A nanobody against an ACT domain-containing protein

The target is an ACT domain-containing protein from Pseudomonadota, or possibly one domain of it: MPAISNLPTLLAAMAPVLRPGVFVFCEMPELDGPTLAELSPVVVVQEGEAVTVVVSQDVAVAHGLTFGPAMRMISLTVHSALEAVGLTAAFATALAEAGVGANVVAGSRHDHIFVPEHQAEEAMTALKALQARSRG

The starting binder is a nanobody of 119 residues: EVQLVESGGGVVQPGGSLRLSCAASGSISDDNIMAWYRQAPGKQRELVALINSGGISFSADSVKGRFTISRVNAKDTVYLQMNSLRPEDTALYYCYMALIYGEYEDDYWGQGTLVTVSS

Predicted complex (target, then binder):
Amino acid sequence: MPAISNLPTLLAAMAPVLRPGVFVFCEMPELDGPTLAELSPVVVVQEGEAVTVVVSQDVAVAHGLTFGPAMRMISLTVHSALEAVGLTAAFATALAEAGVGANVVAGSRHDHIFVPEHQAEEAMTALKALQARSRG
Amino acid sequence: EVQLVESGGGVVQPGGSLRLSCAASGSISDDNIMAWYRQAPGKQRELVALINSGGISFSADSVKGRFTISRVNAKDTVYLQMNSLRPEDTALYYCYMALIYGEYEDDYWGQGTLVTVSS
């Protein structure tokens, strides 16, 4: 499917989906192949001095990892181009106006947003309202 | 399949109040949103307010502090309380519902109820 880069089209077609599961951010000194396979992280960021992984909370507990606050993952199901301008600014602004902290990871097809578990419903409503305003 | 029936529109003086109602009937998913849109003559249709099934709501900046959206899930009914009405609020008001099935949505529109604010 072709990627969309036109901002009004992206916002109108944006379909936020709250993914099942609770995720946590963990810092690790390093990440080897066997550990990667066991953890099955949804995000890996190599930061030089450490590796950040985002894993399900159950997995983090089972492996004795230290982790931050519980998060939920929201995916924007529209296929957005990586070079598209303004999409991240628009939804980050909508979330900020709703008082929701957003941790954004751009995928090659979709944007993914990690929000505090207790704010997941507020985040979804803010994003649905952003989409609804842009459909008009 | 869902049907939406609006009521409560009418003619009112500036500063007055109206309460719009929209009753939904049919096969309604637990995960849904309801909203009010409006369209003034010569203008594009715009979102007024939106509310999810859990009661979390949003209102457009132009109506914040004056309009309140609410819903009664047992009756599948959404309301728009409109206070401090202005001539600019004159529009055809549409009820909207989106039924949410994961990544897919089915959306439905009412026929609209007219609100006229004039002295």

The site centres on a helical stretch of the target from Glu121 to Arg135, with Val17 and Arg19 nearby. Binder Ile56 rests on target Glu121, Glu122 and Thr125, and binder Asn52 hydrogen-bonds to Thr125. Further along, binder Tyr37, Leu47 and Phe58 together cover target Ala129, Ala132 and Arg133. The binder's CDR3 loop meets basic residues, with Tyr96 reaching target Arg135, Glu103 pairing with target Arg19, and Glu105 pairing with target Lys128 and Arg135.

Numbering is sequential along each chain and follows no antibody scheme. Every structure and binding effect described here is a computational prediction, not a measurement.

Versus the starting design, Y96I is predicted to bind far worse. Binder Tyr96 hydrogen-bonds to target Arg135, whereas isoleucine is shorter and has no polar group to offer. The candidate has no reliable modelled placement, so the lost bond is only a plausible cause.

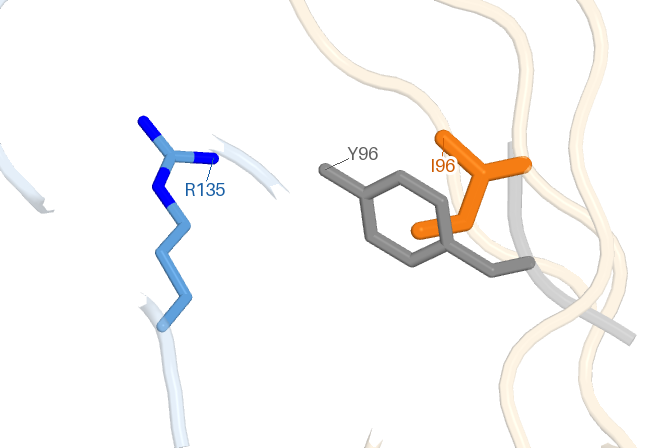
Y96I beside target Arg135, with the old side chain in gray, the new one in orange and the target in blue. These views use one predicted model apiece and draw its polar contacts as dashes; the description keeps to bonds found in a majority of the models.

What E105P does to predicted binding, relative to the starting design, is reduce it sharply. The binder's glutamate forms salt bridges with target Lys128 and Arg135. Proline removes the charge and restricts the backbone, and either change could explain why no convincing complex emerges.

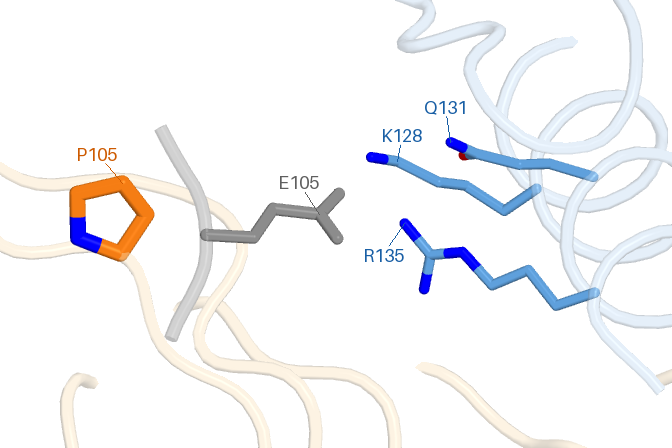
E105P laid onto the earlier design's pose, near target Lys128, Gln131 and Arg135.

With E103K, the binder is expected to hold the target far more loosely than the starting design does. Binder Glu103 lies against target Val17 and Thr77 and forms a salt bridge with Arg19. Lysine would bring a positive charge toward that arginine, making repulsion a reasonable inference, although the new geometry is uncertain.

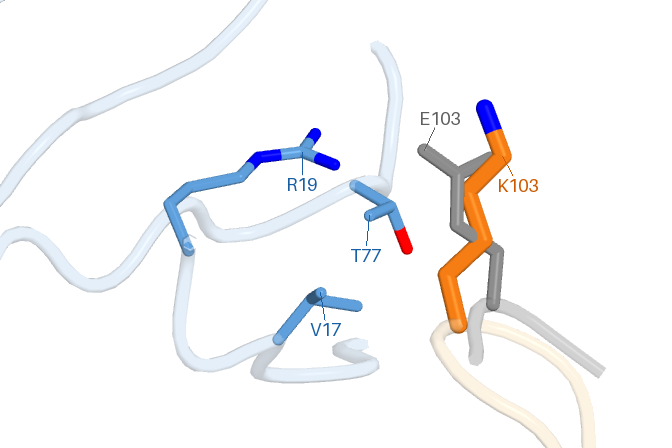
E103K laid onto the earlier design's pose, near target Val17, Arg19 and Thr77.

Versus the starting design, I56S/F58L is predicted to bind much worse. Both swaps shrink CDR2 side chains that cover the target helix, Ile56 at the Glu121 end and Phe58 over Ala129 and Arg133. Lost packing is a likely cost, but the candidate cannot be placed with confidence and neither swap can be singled out.

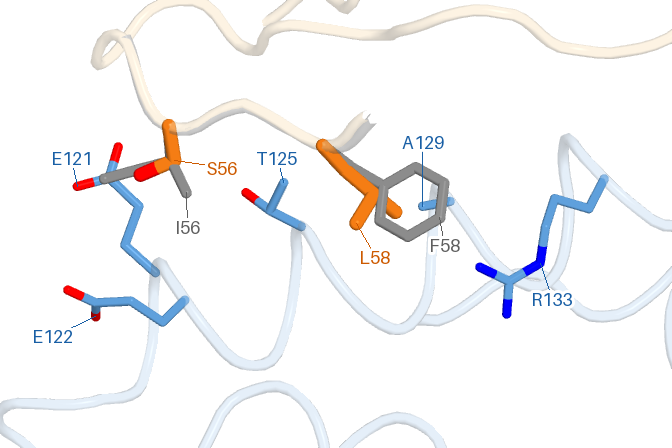
I56S/F58L laid onto the earlier design's pose, along target Glu121, Glu122, Thr125, Ala129 and Arg133.

The computed effect of G102D/E103Y is to reduce binding far below that of the starting design. Binder Gly102 only grazes target Val17, but glycine may permit a loop shape that aspartate resists. Tyrosine at 103, meanwhile, cannot keep the salt bridge to target Arg19. Without a dependable model of the complex, both explanations stay open.

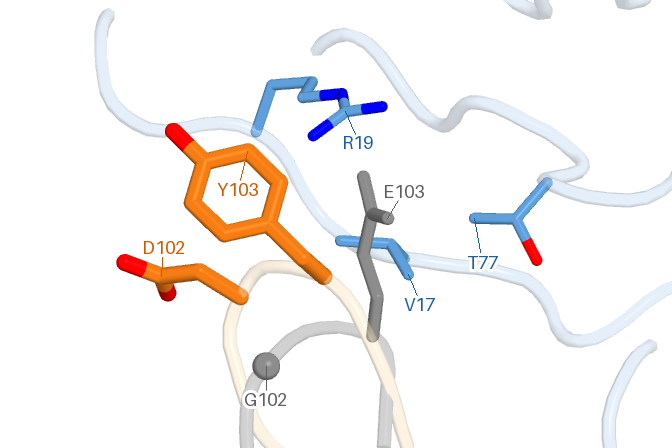
G102D/E103Y near target Val17, Arg19 and Thr77.

Carrying G54E/E105D, the binder is predicted to attach much more loosely than the starting design. Binder Gly54 just reaches target Glu121, so a glutamate there could meet a like charge. Aspartate at 105 keeps its charge but may fall short of target Lys128 and Arg135. The placement is too uncertain to confirm either idea.

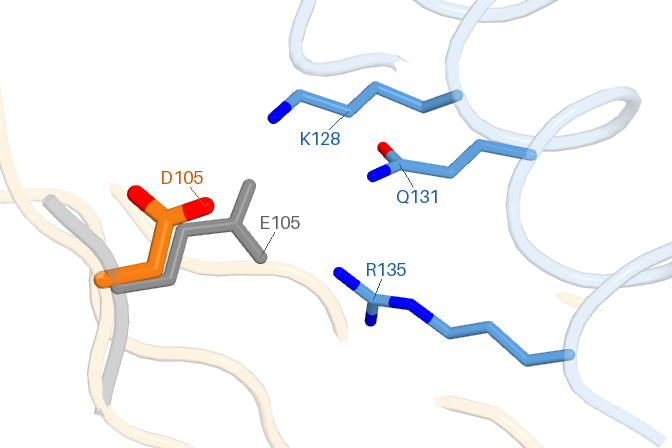
E105D laid onto the earlier design's pose, near target Lys128, Gln131 and Arg135.

Against the starting design, L50F is computed to bind far worse. Binder Leu50, in CDR2, lightly brushes target Thr125, Lys128, Ala129 and Ala132. Such light contact can look like room to grow, yet phenylalanine yields no well-defined complex. Its rigid ring may be too large for the gap over the helix.

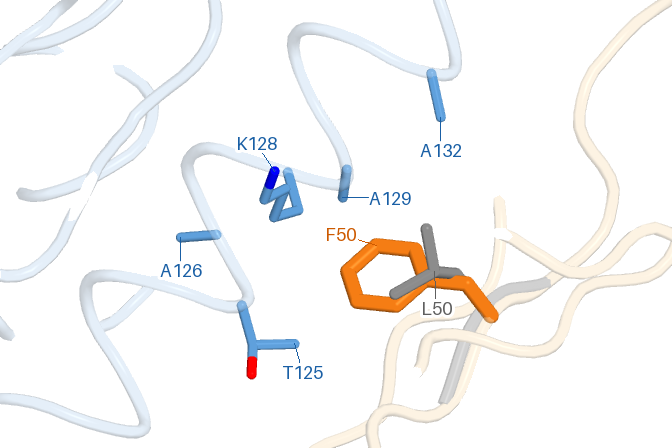
L50F laid onto the earlier design's pose, facing target Thr125, Ala126, Lys128, Ala129 and Ala132.

What I33F does to predicted binding, relative to the starting design, is improve it. Binder Ile33, in CDR1, makes no lasting contact, whereas phenylalanine lies against target Thr125 and Lys128. Threonine's methyl group and lysine's hydrocarbon stem offer nonpolar surface, which the longer side chain seems able to reach. Elsewhere, binder Asp107 gains a salt bridge with target Arg135. The swap is carried forward.

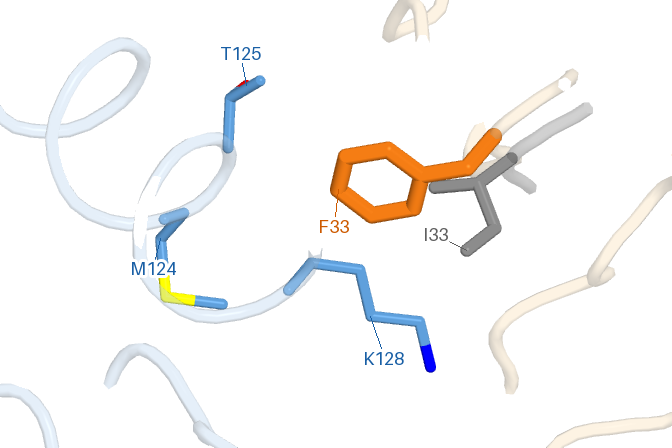
I33F beside target Met124, Thr125 and Lys128.

With F58Y/L99V, the binder is expected to hold the target more tightly than the best design so far. Binder Tyr58 keeps the ring's contact with target Ala129 and Arg133 and adds a hydrogen bond to Arg133. Binder position 99 has no consistent contact as either leucine or valine. The new bond is the visible difference, but an effect of valine on CDR3 shape cannot be excluded. Both swaps are kept alongside I33F.

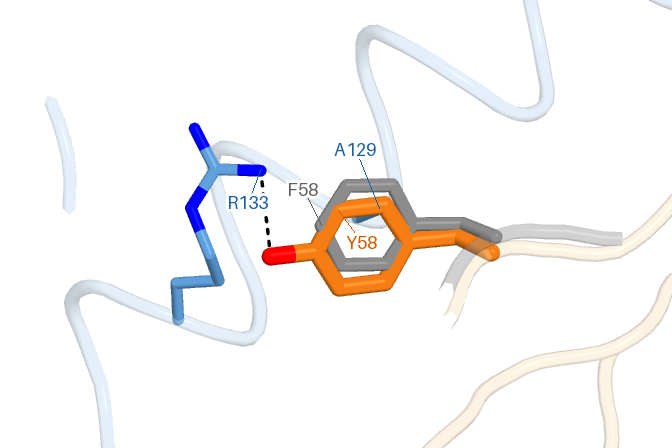
F58Y beside target Ala129 and Arg133.

Versus the best design so far, I56E/E105D is predicted to bind far worse. Glutamate at binder position 56 would put a negative charge where isoleucine meets target Glu121 and Glu122, and aspartate again shortens the side chain serving target Lys128 and Arg135. No trustworthy arrangement results. Both candidates containing E105D fare badly, but each has another swap that could be responsible.

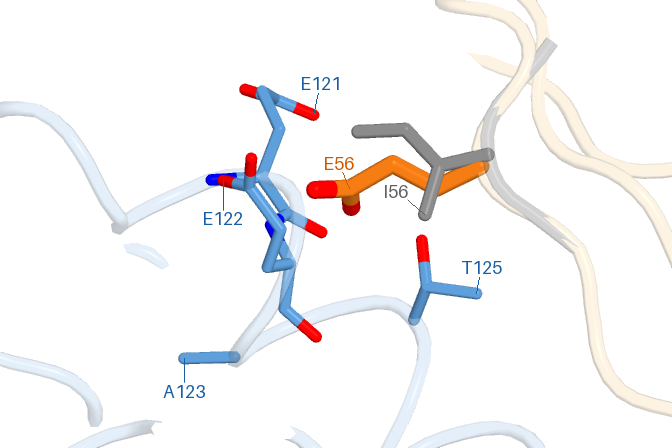
I56E laid onto the earlier design's pose, near target Glu121, Glu122, Ala123 and Thr125.

What I100Q/E103D does to computed binding, relative to the best design so far, is essentially nothing. Binder Gln100 skims target Pro16, Val17 and Lys128, where isoleucine had no stable contact. Binder Asp103 keeps the salt bridge to target Arg19 but gives up contact with Val17, and binder Asp107 loses its bridge to target Arg135. These changes may cancel or may each be minor. Neither swap is kept.

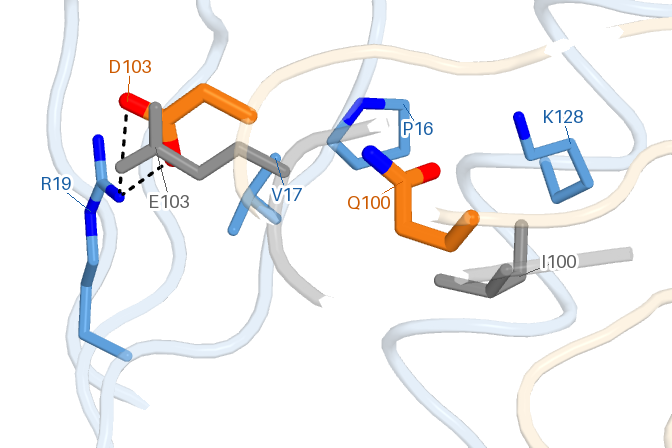
I100Q/E103D near target Pro16, Val17, Arg19 and Lys128.

With E103D alone, the binder is predicted to hold the target about as well as the best design so far. The shorter acid again leaves target Val17 while still pairing with Arg19. Read alongside the lysine and tyrosine candidates, this suggests that negative charge matters more than length at binder position 103. Glutamate stays.

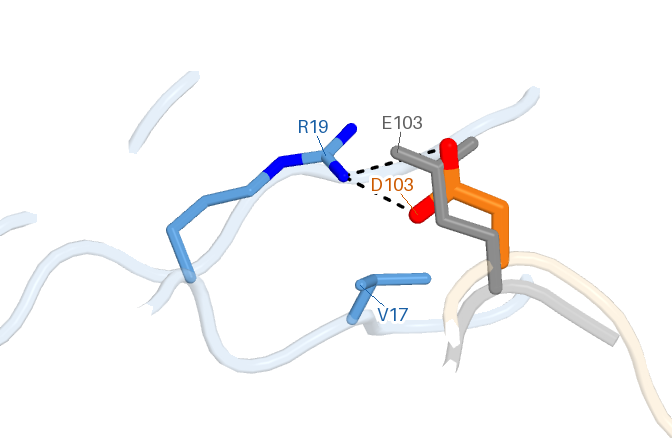
E103D beside target Val17 and Arg19.

Compared with the best design so far, F33W/Y58N is modelled as binding much worse. Binder Trp33 adds target Met124 to the contacts with Thr125 and Lys128. Binder Asn58 still touches target Ala129 but loses both the packing and the hydrogen bond with Arg133, and binder Glu103 slips off target Val17. Uncovering Arg133 is a plausible cost, though tryptophan's bulk could also do harm despite its extra contact.

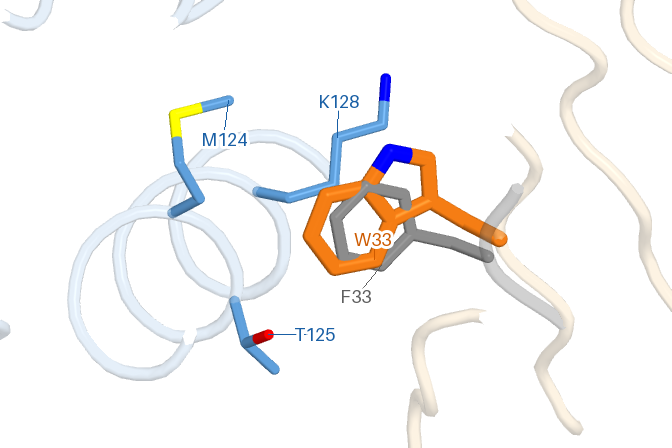
F33W beside target Met124, Thr125 and Lys128.

The predicted effect of F33Y/L50F, relative to the best design so far, is a large loss of binding. Tyrosine adds a hydroxyl to the binder ring that rests on target Thr125 and Lys128, while phenylalanine again replaces the leucine over the helix. The complex cannot be modelled reliably. Since L50F was damaging alone, it may suffice here, and little can be concluded about Tyr33.

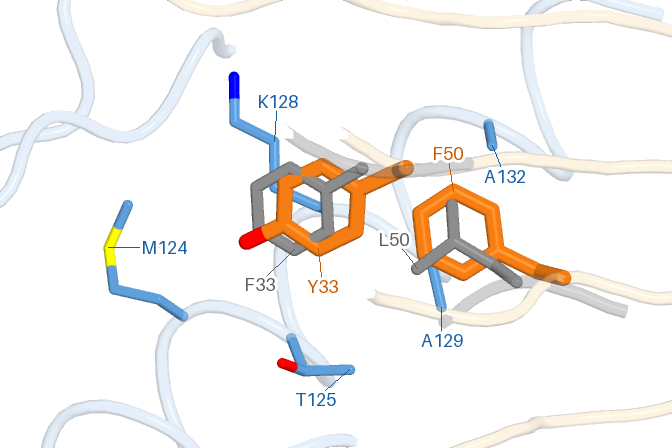
F33Y/L50F facing target Met124, Thr125, Lys128, Ala129 and Ala132.

With N52T, the binder is expected to attach far more loosely than the best design so far. Binder Asn52, in CDR2, hydrogen-bonds to target Thr125. Threonine is also polar, but it is shorter and branches close to the backbone, so it may be unable to reproduce that geometry. The candidate finds no assured position on the target.

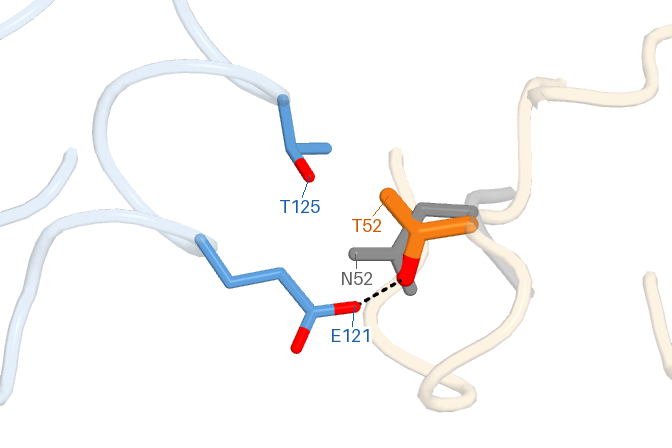
N52T beside target Glu121 and Thr125.

Versus the best design so far, A98L/I100Q is predicted to bind better. Binder Ala98 scarcely reaches target Lys128, whereas leucine packs against it, and binder Gln100 hydrogen-bonds to the same lysine where isoleucine made no regular contact. The pair suits a residue with a nonpolar stem and a charged tip. Binder Glu105 also gains contact with target Ala15 and a hydrogen bond to Gln131, while binder Glu103 leaves target Val17. I100Q brought no gain beside E103D, which hints that leucine matters, but A98L is not tested alone. Both swaps are carried forward.

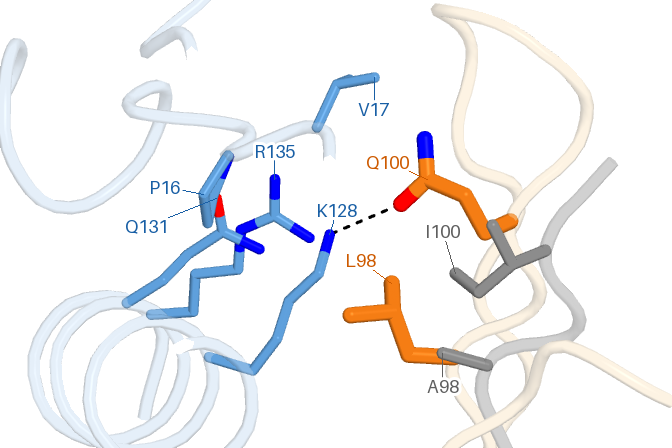
A98L/I100Q near target Pro16, Val17, Lys128, Gln131 and Arg135.

What L98Q does to predicted binding, relative to the best design so far, is reduce it. Glutamine still lies against target Lys128 and even adds a hydrogen bond to it, while binder Asn52 loses one to target Glu121. A polar group must shed water to enter an interface, and the new bond may not repay that cost together with the loss elsewhere. Leucine stays.

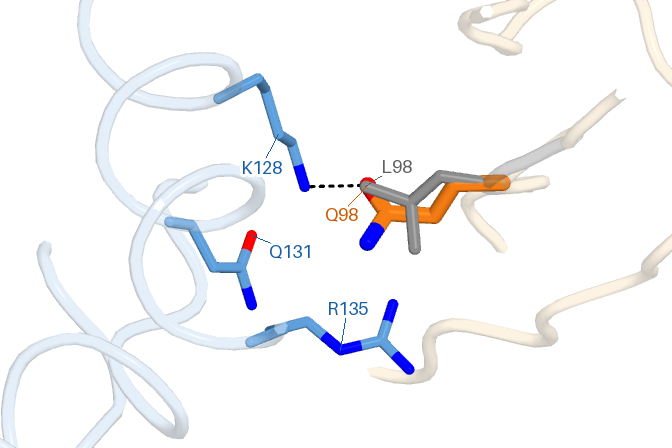
L98Q beside target Lys128, Gln131 and Arg135.

The best design overall carries I33F/F58Y/A98L/L99V/I100Q, has a confidently modelled interface, and is predicted to bind far better than the start: EVQLVESGGGVVQPGGSLRLSCAASGSISDDNFMAWYRQAPGKQRELVALINSGGISYSADSVKGRFTISRVNAKDTVYLQMNSLRPEDTALYYCYMLVQYGEYEDDYWGQGTLVTVSS

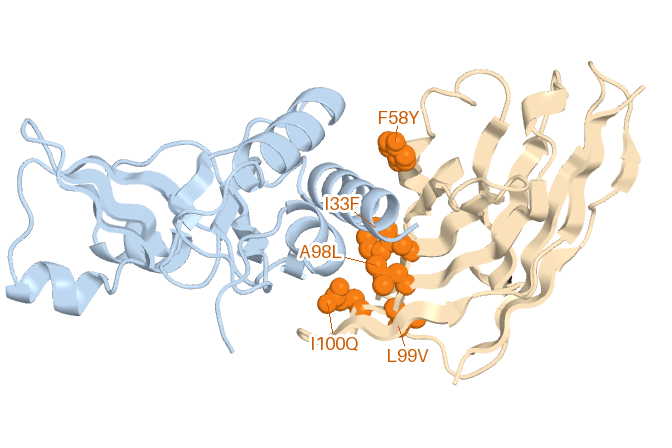
The whole final complex, with the target in pale blue, the binder in pale orange and the side chains that differ from the start as orange spheres.

The predictions favor a binder that surrounds target Lys128 with complementary groups: phenylalanine at 33 and leucine at 98 for packing, glutamine at 100 for a hydrogen bond, and glutamate at 105 for charge. They also favor acids opposite target Arg135 and Arg19. Binder Glu105 and Asp107 serve the former, with Tyr96 worth retaining nearby, and either glutamate or aspartate at 103 serves the latter.

Along the rest of the helix, the favored binder has isoleucine at 56, asparagine at 52 to bond with target Glu121 and Thr125, and an aromatic ring at 58 over target Ala129 and Arg133. That ring's packing is the steadier feature, since the Tyr58 hydrogen bond does not appear in the final model. Framework Tyr37 and Leu47 complete the cover around target Ala132, though neither is varied.

On the binder, the predictions argue against phenylalanine at 50, threonine at 52, isoleucine at 96, lysine at 103, proline at 105 and, less severely, glutamine at 98. Small or acidic residues at 56, loss of the ring at 58 and a shorter acid at 105 also look unfavorable, although that evidence comes only from paired swaps.